How can a small protein hold on to a surface where a hydrophobic patch lies among long, flexible, positively charged side chains? That is the problem posed by this site on a CMP/dCMP-type deaminase domain-containing protein from unclassified Deltaproteobacteria.

The target sequence is: MKNTTEGFMKIAIAEARKGLNKGNRPFGSVIVRDGKVVARAHSTAFSGHDVTAHAELSAIKKCFRTAKTRDLKGCAIYATGEPCLMCSASIAWANLSELFIAADHTDVPASMQPARKRPGKVTYKEIFREFGSKIKVTKGVLREEVIKLYQEFVKKQA

The starting design, an 83-residue minibinder, is: SIKKLVIYLIDLISEYGEDFKTEEEIETFYKYWDYAMEVVSELDDDDDDDDDEINEAYNLLFDFADAYEKGTKKEFYEKLLAQ

Predicted complex (target, then binder):
Amino acid sequence: MKNTTEGFMKIAIAEARKGLNKGNRPFGSVIVRDGKVVARAHSTAFSGHDVTAHAELSAIKKCFRTAKTRDLKGCAIYATGEPCLMCSASIAWANLSELFIAADHTDVPASMQPARKRPGKVTYKEIFREFGSKIKVTKGVLREEVIKLYQEFVKKQA
Amino acid sequence: SIKKLVIYLIDLISEYGEDFKTEEEIETFYKYWDYAMEVVSELDDDDDDDDDEINEAYNLLFDFADAYEKGTKKEFYEKLLAQ
Repeated sequence: MKNTTEGFMKIAIAEARKGLNKGNRPFGSVIVRDGKVVARAHSTAFSGHDVTAHAELSAIKKCFRTAKTRDLKGCAIYATGEPCLMCSASIAWANLSELFIAADHTDVPASMQPARKRPGKVTYKEIFREFGSKIKVTKGVLREEVIKLYQEFVKKQA
Repeated sequence: SIKKLVIYLIDLISEYGEDFKTEEEIETFYKYWDYAMEVVSELDDDDDDDDDEINEAYNLLFDFADAYEKGTKKEFYEKLLAQ
């Protein structure tokens, strides 16, 4: 159902906004099992002084702590931004079944990107292929709302 | 409590779309449903103690939307009041 898919992404966007209000880049994630929200997280990389504290990885960790499981088959993750290589590997290792993305890497403003270098051309697609993951990927869910949130971040940095 | 907040929001929404589900009625229901989702998100100020309570509030709103689409929102609401 389109409205509930967007509803889950709206929760991820609300998480991203909470991170933004704490001085982090506005990235949020939600994990869903059987139509139920089971974990929510946002980036705390700046506020938590932890470069690995990405929204996706943090949400996955919360699932493991509360669900007492090491396998997230049947779960979907909603991410406001295209997952980085670390988070893509975590998604594959956790065996999540679906990934929903709002904005991709080309949507990220230059002022939010590292100033000097880009990683190679490897994306979540290559990571999933290397793991043999059968994860279903859906892109563009509330893409414009996340782009607006990026613009709010850029404006606060000015 | 979560139940009281969600019951209040559902009560406010419960009158929409009951008889006929035109596109306009569906848009109106989800407009108010989206507002309720936003209210729940504003209750969460990063207090780790209430993560489960906030998740439960979201999930109740998703259950309500599911009942609405199945034509069973009145039954859902009546069960909620009986608790």

All structures and outcomes here come from computation, with nothing measured in an assay. Each trial mutates the best binder so far, called the reference, and is compared with it. The starting design is the first reference.

Is it true that M37T with F62T makes a weaker binder? Yes, it is predicted to be weaker. In the reference, the binder's Met37 on helix 2 and Phe62 on helix 3 both cover the target's Gly7 and Ile11, and Phe62 also reaches Thr4 and Phe8. Thr37 has no steady contact, and Thr62 keeps only Phe8. Threonine is probably too short and polar to cover this patch, though the two losses cannot be separated.

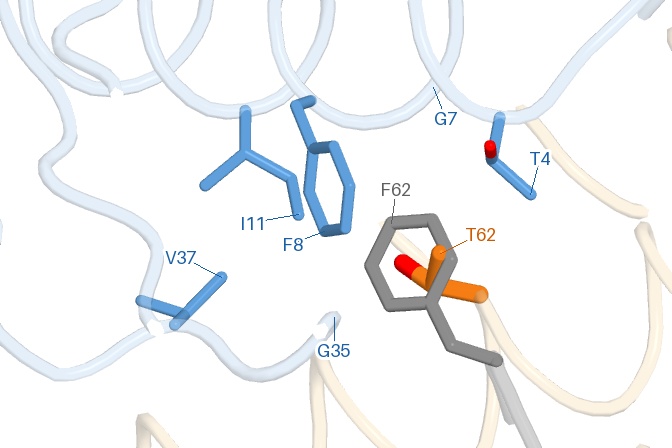
F62T is shown with the old side chain gray, the new one orange, and target residues including Thr4, Gly7, Phe8 and Ile11 blue. Throughout, dashed lines are the polar contacts of just the one model drawn; a bond that most other predictions lack is treated as absent in the text.

What is the impact of N55Q and F62W on binding strength? Predicted strength falls sharply. The binder's Asn55, on helix 3, rests against the target's Val37 and hydrogen-bonds to Arg40, while Phe62 occupies the hydrophobic patch. Both replacements are larger, so crowding is plausible, but the variant cannot be placed reliably on the target and its contacts are unknown.

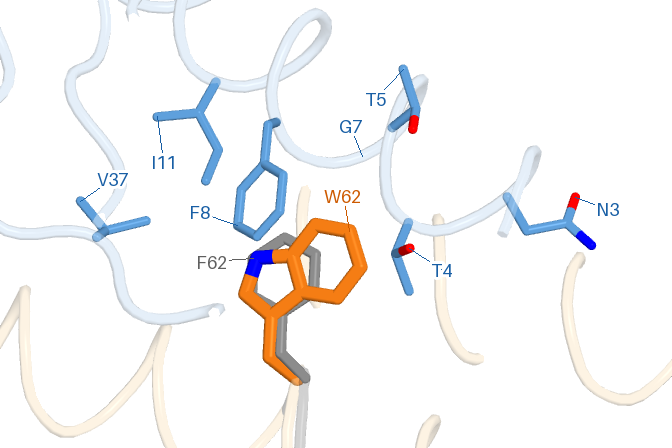
F62W, with the variant laid onto the reference pose, appears beside the target's Thr4, Gly7, Phe8 and Ile11.

If the binder carried E24D and V39I, would it lose grip? No, its modelled grip stays about the same. Both mutations are conservative, and neither helix 2 position has a steady target contact before or after. The reference is kept.

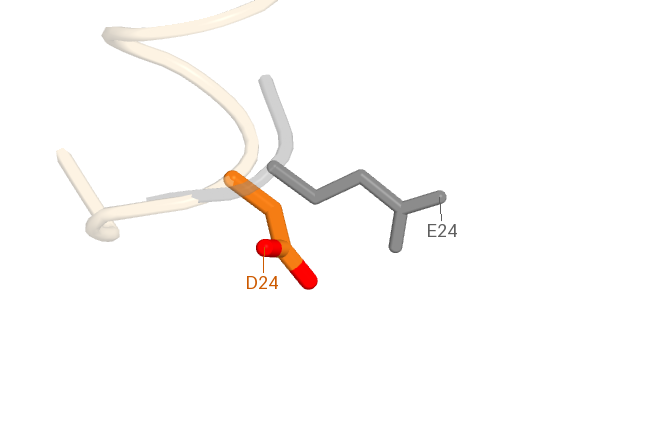
E24D is shown with no target residue near enough to draw.

Are D46G and Y58Q favourable for binding? No, they are predicted to be very unfavourable. The binder's loop residue Asp46 forms a salt bridge with the target's Lys22, and Tyr58 on helix 3 lies against the target's Ile11 and Arg40. The variant has no trustworthy pose. Removing a charge and a broad aromatic surface together may take away too much support.

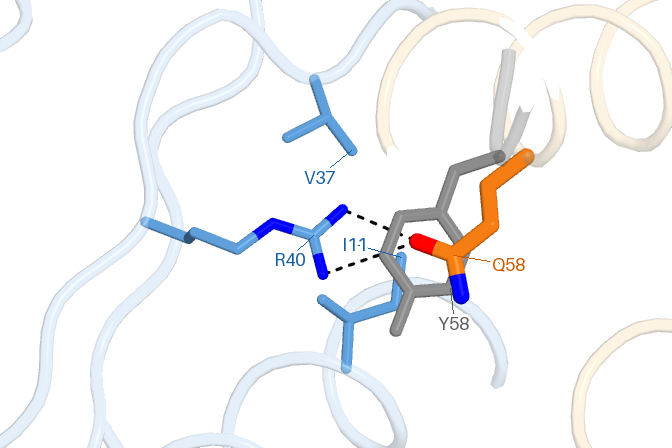
Y58Q is shown with the target's Ile11, Val37 and Arg40.

Would N55I and F62M hurt how the binder sticks? No, they have little predicted effect, and are not carried forward. The binder's Met62 touches the same patch residues as phenylalanine, suggesting that a ring is dispensable there. Ile55 trades the hydrogen bond to the target's Arg40 for packing against it. Elsewhere, the binder's Asp51 loses its salt bridge to the target's Lys62, and Tyr58 leaves Arg40, at no evident net cost.

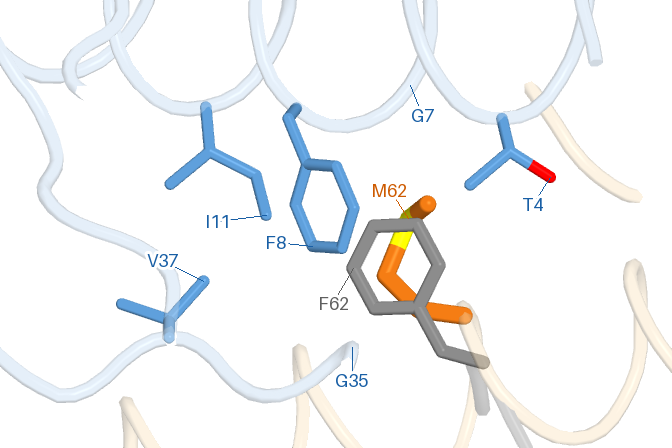
F62M is shown among target residues including Thr4, Gly7, Phe8 and Ile11.

Is binding worse or better with S41Q and E69M? Neither: computed binding barely moves, and the reference stands. On helix 2, the binder's Gln41 settles against the target's Ala14, which serine only grazes. On helix 3, Met69 gives up glutamate's contact with the target's Met1. The binder's Tyr30, Trp33 and Asp34 engage Met1 instead, while contacts with the target's Asn3 and Gly7 lapse, so gains and losses may cancel.

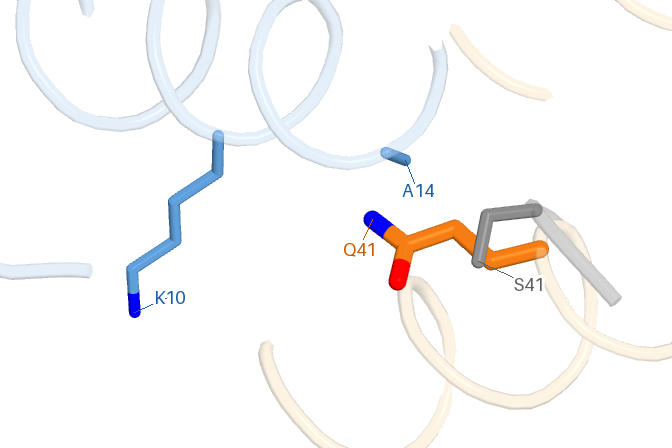
S41Q is shown near the target's Lys10 and Ala14.

Is it true that D44Q with N59E weakens the binder? Yes, it is predicted to be far weaker. The binder's loop residue Asp44 forms salt bridges with the target's Lys18 and Arg40, and Asn59 on helix 3 hydrogen-bonds to the backbone of the target's Val37. No dependable pose emerges for the variant. Losing the charge, the short amide or both could be responsible.

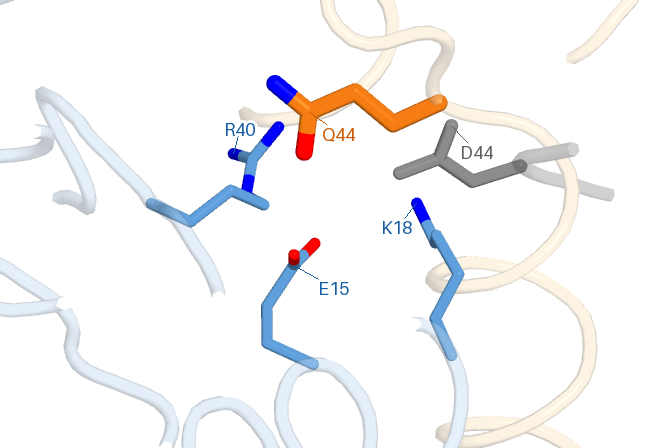
D44Q is shown with the target's Glu15, Lys18 and Arg40.

What do D34E and Y58W do to binding strength? Modelled strength decreases. On helix 2, the binder's Glu34 still touches the target's Lys10 but lacks aspartate's salt bridge. Trp58 keeps the target's Ile11 and loses Arg40, and the binder's Asn55 slips off Val37. Preserving charge or aromatic character apparently does not guarantee the same fit.

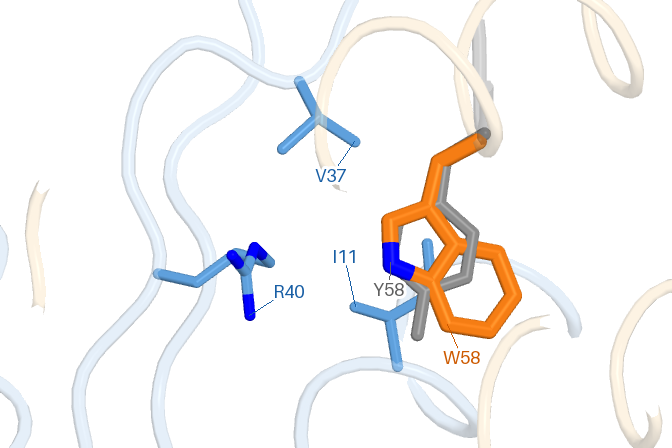
Y58W is shown beside the target's Ile11, Val37 and Arg40.

Would a variant with Y30N and F62I lose grip? No, its grip is predicted to tighten, and it becomes the reference. On helix 2, the binder's Asn30 exchanges tyrosine's contact with the target's Asn3 for packing and a backbone hydrogen bond at Met1. Ile62 covers the same patch as phenylalanine with a compact, branched side chain. The binder's Trp33 also gains the target's Met1 and Lys10, and Asp44 adds a backbone hydrogen bond with Lys18. Either mutation, or both, may bring the benefit.

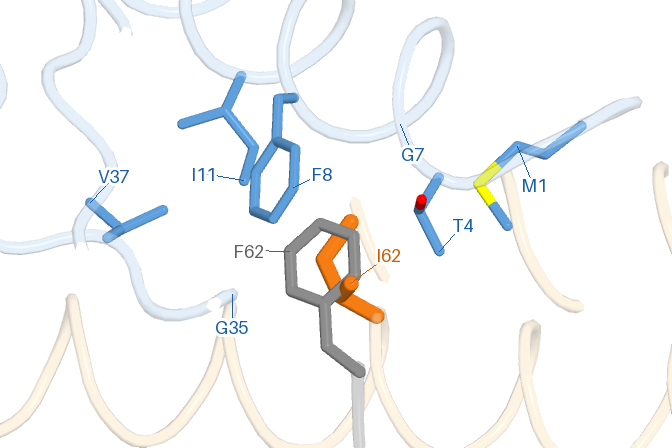
F62I is shown with target residues including Met1, Thr4, Gly7, Phe8 and Ile11.

Do D45E and D51F make a favourable change? No, the prediction is unfavourable. The binder's loop position 45 has no lasting contact in either form. Asp51, on helix 3, pairs with the target's Arg40 and Lys62, whereas Phe51 holds nothing steadily. The lost salt bridges are the likelier cause, despite a new hydrogen bond from the binder's Glu69 to the backbone of the target's Asn3.

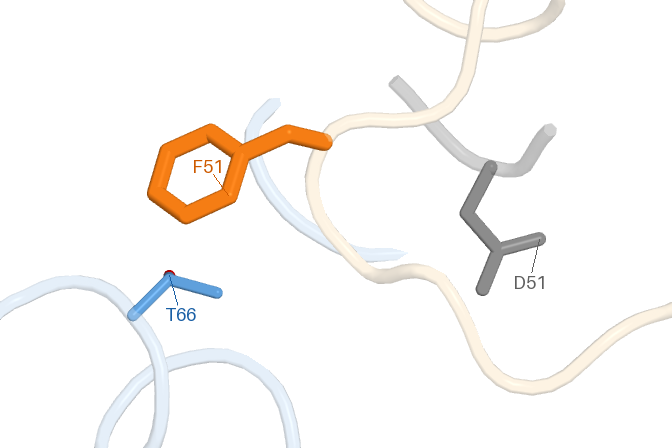
D51F is shown near the target's Thr66, with the old binder laid onto the new pose.

Would N30V and N59I hurt binding? Yes, they are predicted to hurt badly. The binder's Val30 loses the target's Met1, and Ile59 touches Phe8 and Lys36 but no longer bonds to Val37. Each mutation replaces an amide that bonds to the target's backbone with a side chain that cannot. New polar contacts from the binder's Asp50 apparently fail to compensate.

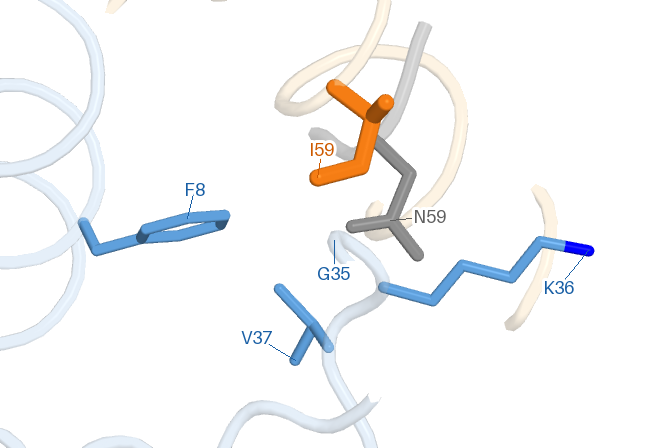
N59I is shown with the target's Phe8, Gly35, Lys36 and Val37.

Is binding worse or better with D51W and N55M? Much worse, by prediction. In the reference, the binder's Asp51 and Asn55 both make polar contacts with the target's Arg40, and Asp51 also pairs with Lys62. Bulky, largely nonpolar replacements would offer those charges less, but the variant's placement is too uncertain to confirm this.

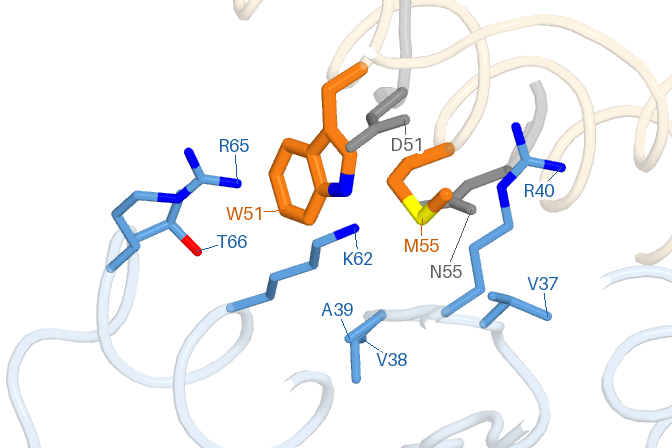
N55M and D51W are shown with target residues including Val37, Arg40 and Lys62.

Is it true that D44Q with N55Q gives a weaker binder? Yes, computed binding is far weaker. The binder's Gln44 hydrogen-bonds to the target's Arg40 but cannot form aspartate's salt bridges. Gln55 lies against the target's Val37 and Val38 without bonding to Arg40. The binder's Asp46 and Asp51 lose their salt bridges too, and although other polar contacts appear, this suggests that the charged network works as a unit.

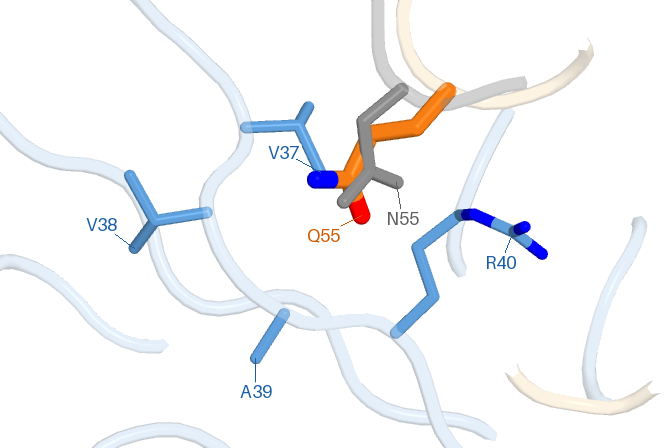
N55Q is shown along the target's Val37, Val38, Ala39 and Arg40.

How do D51Q and I62Y affect binding strength? Predicted strength decreases. The binder's Gln51 replaces the salt bridges to the target's Arg40 and Lys62 with hydrogen bonds. Tyr62 bonds to the backbone of the target's Gly7 but gives up Thr4 and Ile11, and the binder's Asn30 loses Met1. The new hydrogen bonds seem a poor exchange for charge pairing and close packing.

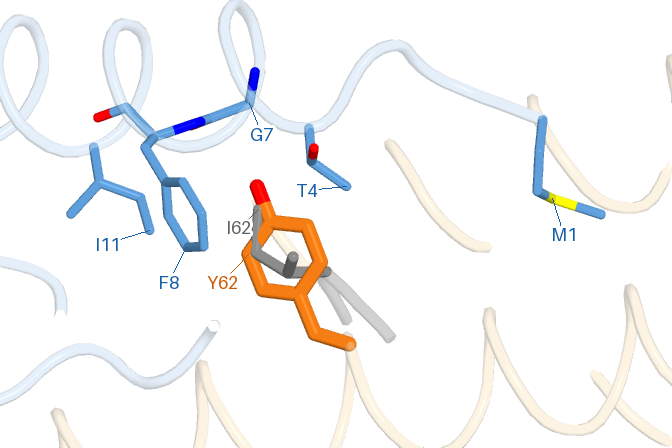
I62Y is shown with the target's Met1, Thr4, Gly7, Phe8 and Ile11.

If Y58F and I62Y were made together, would the binder lose grip? Yes, its modelled grip loosens greatly. The binder's Phe58 retains the target's Ile11 and Arg40, but Tyr62 touches only Phe8, and Trp33 loses the target's Met1 and Lys10. The contacts point to a poor fit for tyrosine at 62, though the missing hydroxyl at 58 may also matter.

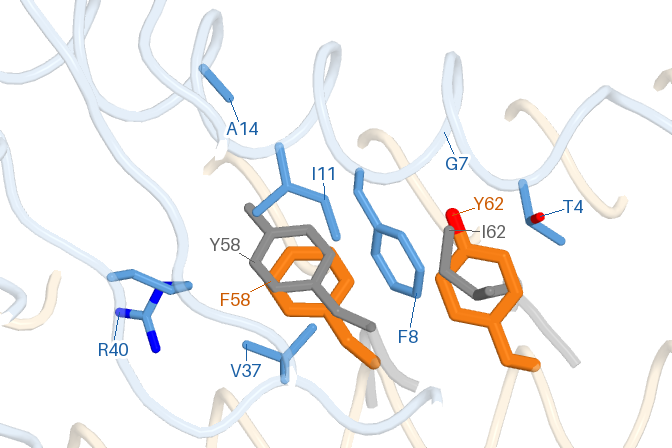
I62Y and Y58F are shown with target residues including Phe8, Ile11 and Arg40.

Are M37L and E69Y favourable for binding? Yes, they are predicted to be favourable, and both join the reference. The binder's Glu69 only brushes the target's Lys2 and Asn3, while Tyr69 lies against Met1, Lys2 and Asn3 and hydrogen-bonds to the Met1 backbone. Leu37 contacts the target's Lys10 in place of Ile11. A fuller hold on the target's N-terminus is a plausible explanation, although leucine may contribute.

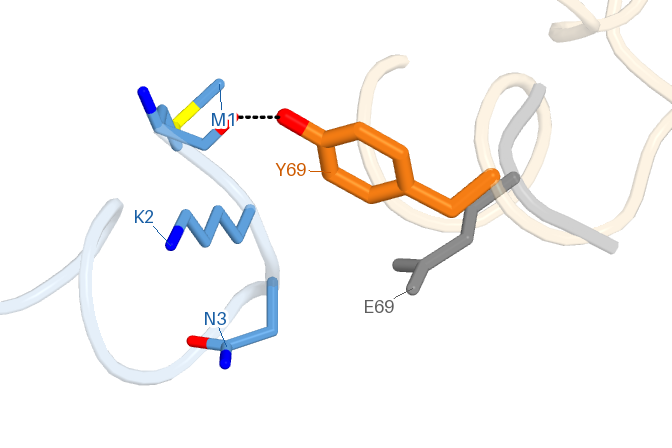
E69Y is shown beside the target's Met1, Lys2 and Asn3.

Would S41Q and Y69E hurt how the binder sticks? Yes, they are expected to hurt. The binder's Gln41 swaps serine's backbone hydrogen bond with the target's Lys18 for packing and a hydrogen bond at Ala14. Glu69 keeps only the target's Asn3. This fits a useful role for Tyr69, without isolating it.

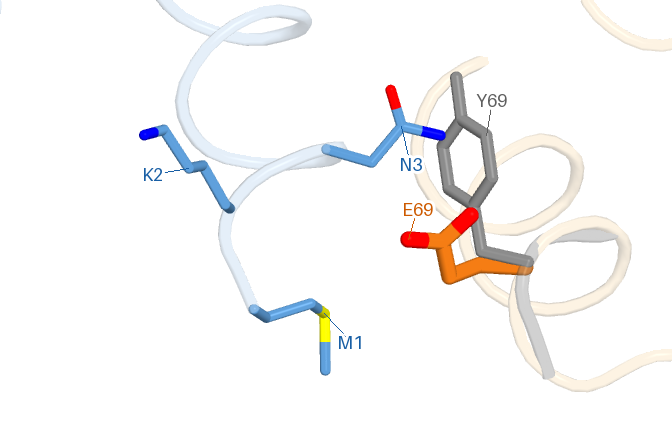
Y69E is shown with the target's Met1, Lys2 and Asn3.

Is binding worse or better with F29P and D46R? Far worse, in the prediction. The binder's Arg46 puts a positive charge where aspartate pairs with the target's Lys22, and finds no steady partner. Phe29 only skims the target's Met1, but proline loses even that and may distort helix 2. Consistent with this, the binder's nearby Asn30 loses its bond to Met1 and Trp33 leaves Lys10. Tyr69 also stops packing against Met1.

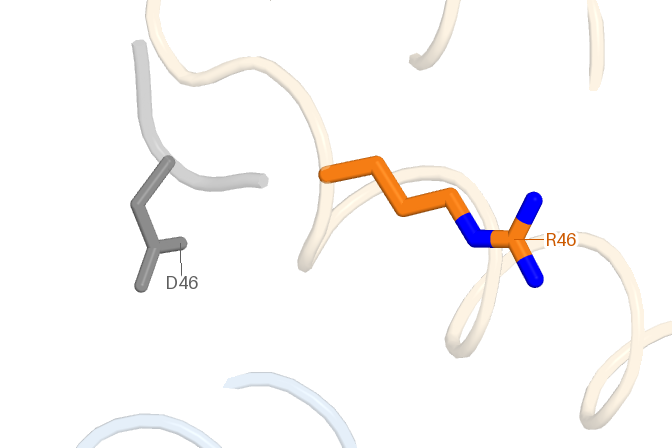
D46R is shown with the old binder laid onto the new pose and no target residue near enough to draw.

The best design overall carries Y30N, M37L, F62I and E69Y. It is predicted to bind far better than the start, and its interface is modelled with confidence.

Its sequence is: SIKKLVIYLIDLISEYGEDFKTEEEIETFNKYWDYALEVVSELDDDDDDDDDEINEAYNLLIDFADAYYKGTKKEFYEKLLAQ

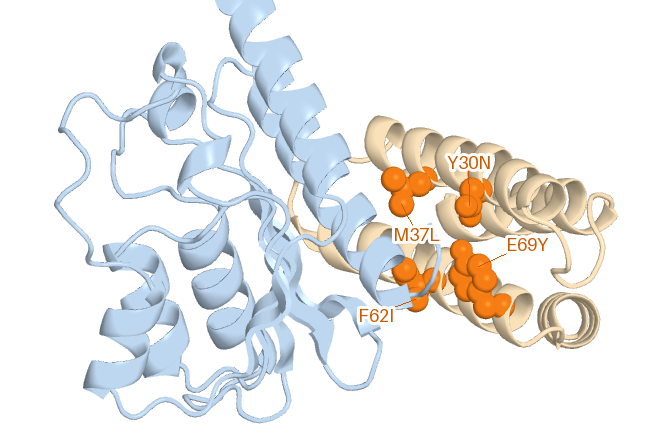
The final complex is shown with the target pale blue, the binder pale orange, and the side chains that differ from the start as orange spheres.

What, then, does this target want from a binder? At the centre, the predictions favour a nonpolar side chain at binder position 62 that covers the target's Thr4, Gly7, Phe8 and Ile11. Isoleucine, phenylalanine and methionine all do so, with the binder's Tyr58 alongside, spanning Ile11 and Arg40. Around that centre they favour acids facing the target's basic residues: Asp34 with Lys10, Asp44 with Lys18 and Arg40, Asp46 with Lys22, Asp51 with Arg40 and Lys62, and the untested Asp63 with Lys36. They also favour hydrogen bonds to the target's backbone, from the binder's Asn59 to Val37 and from Asn30 and Tyr69 to Met1, while the binder's Trp33 and Leu37 rest against Lys10.

The predictions argue against threonine, tyrosine or tryptophan at binder position 62, replacing Tyr58, removing the negative charge at 44, 46 or 51, glutamine at 55, nonpolar substitutes for the asparagines at 30 and 59, and proline within helix 2. Because the mutations come in pairs, each preference at a single position remains an inference.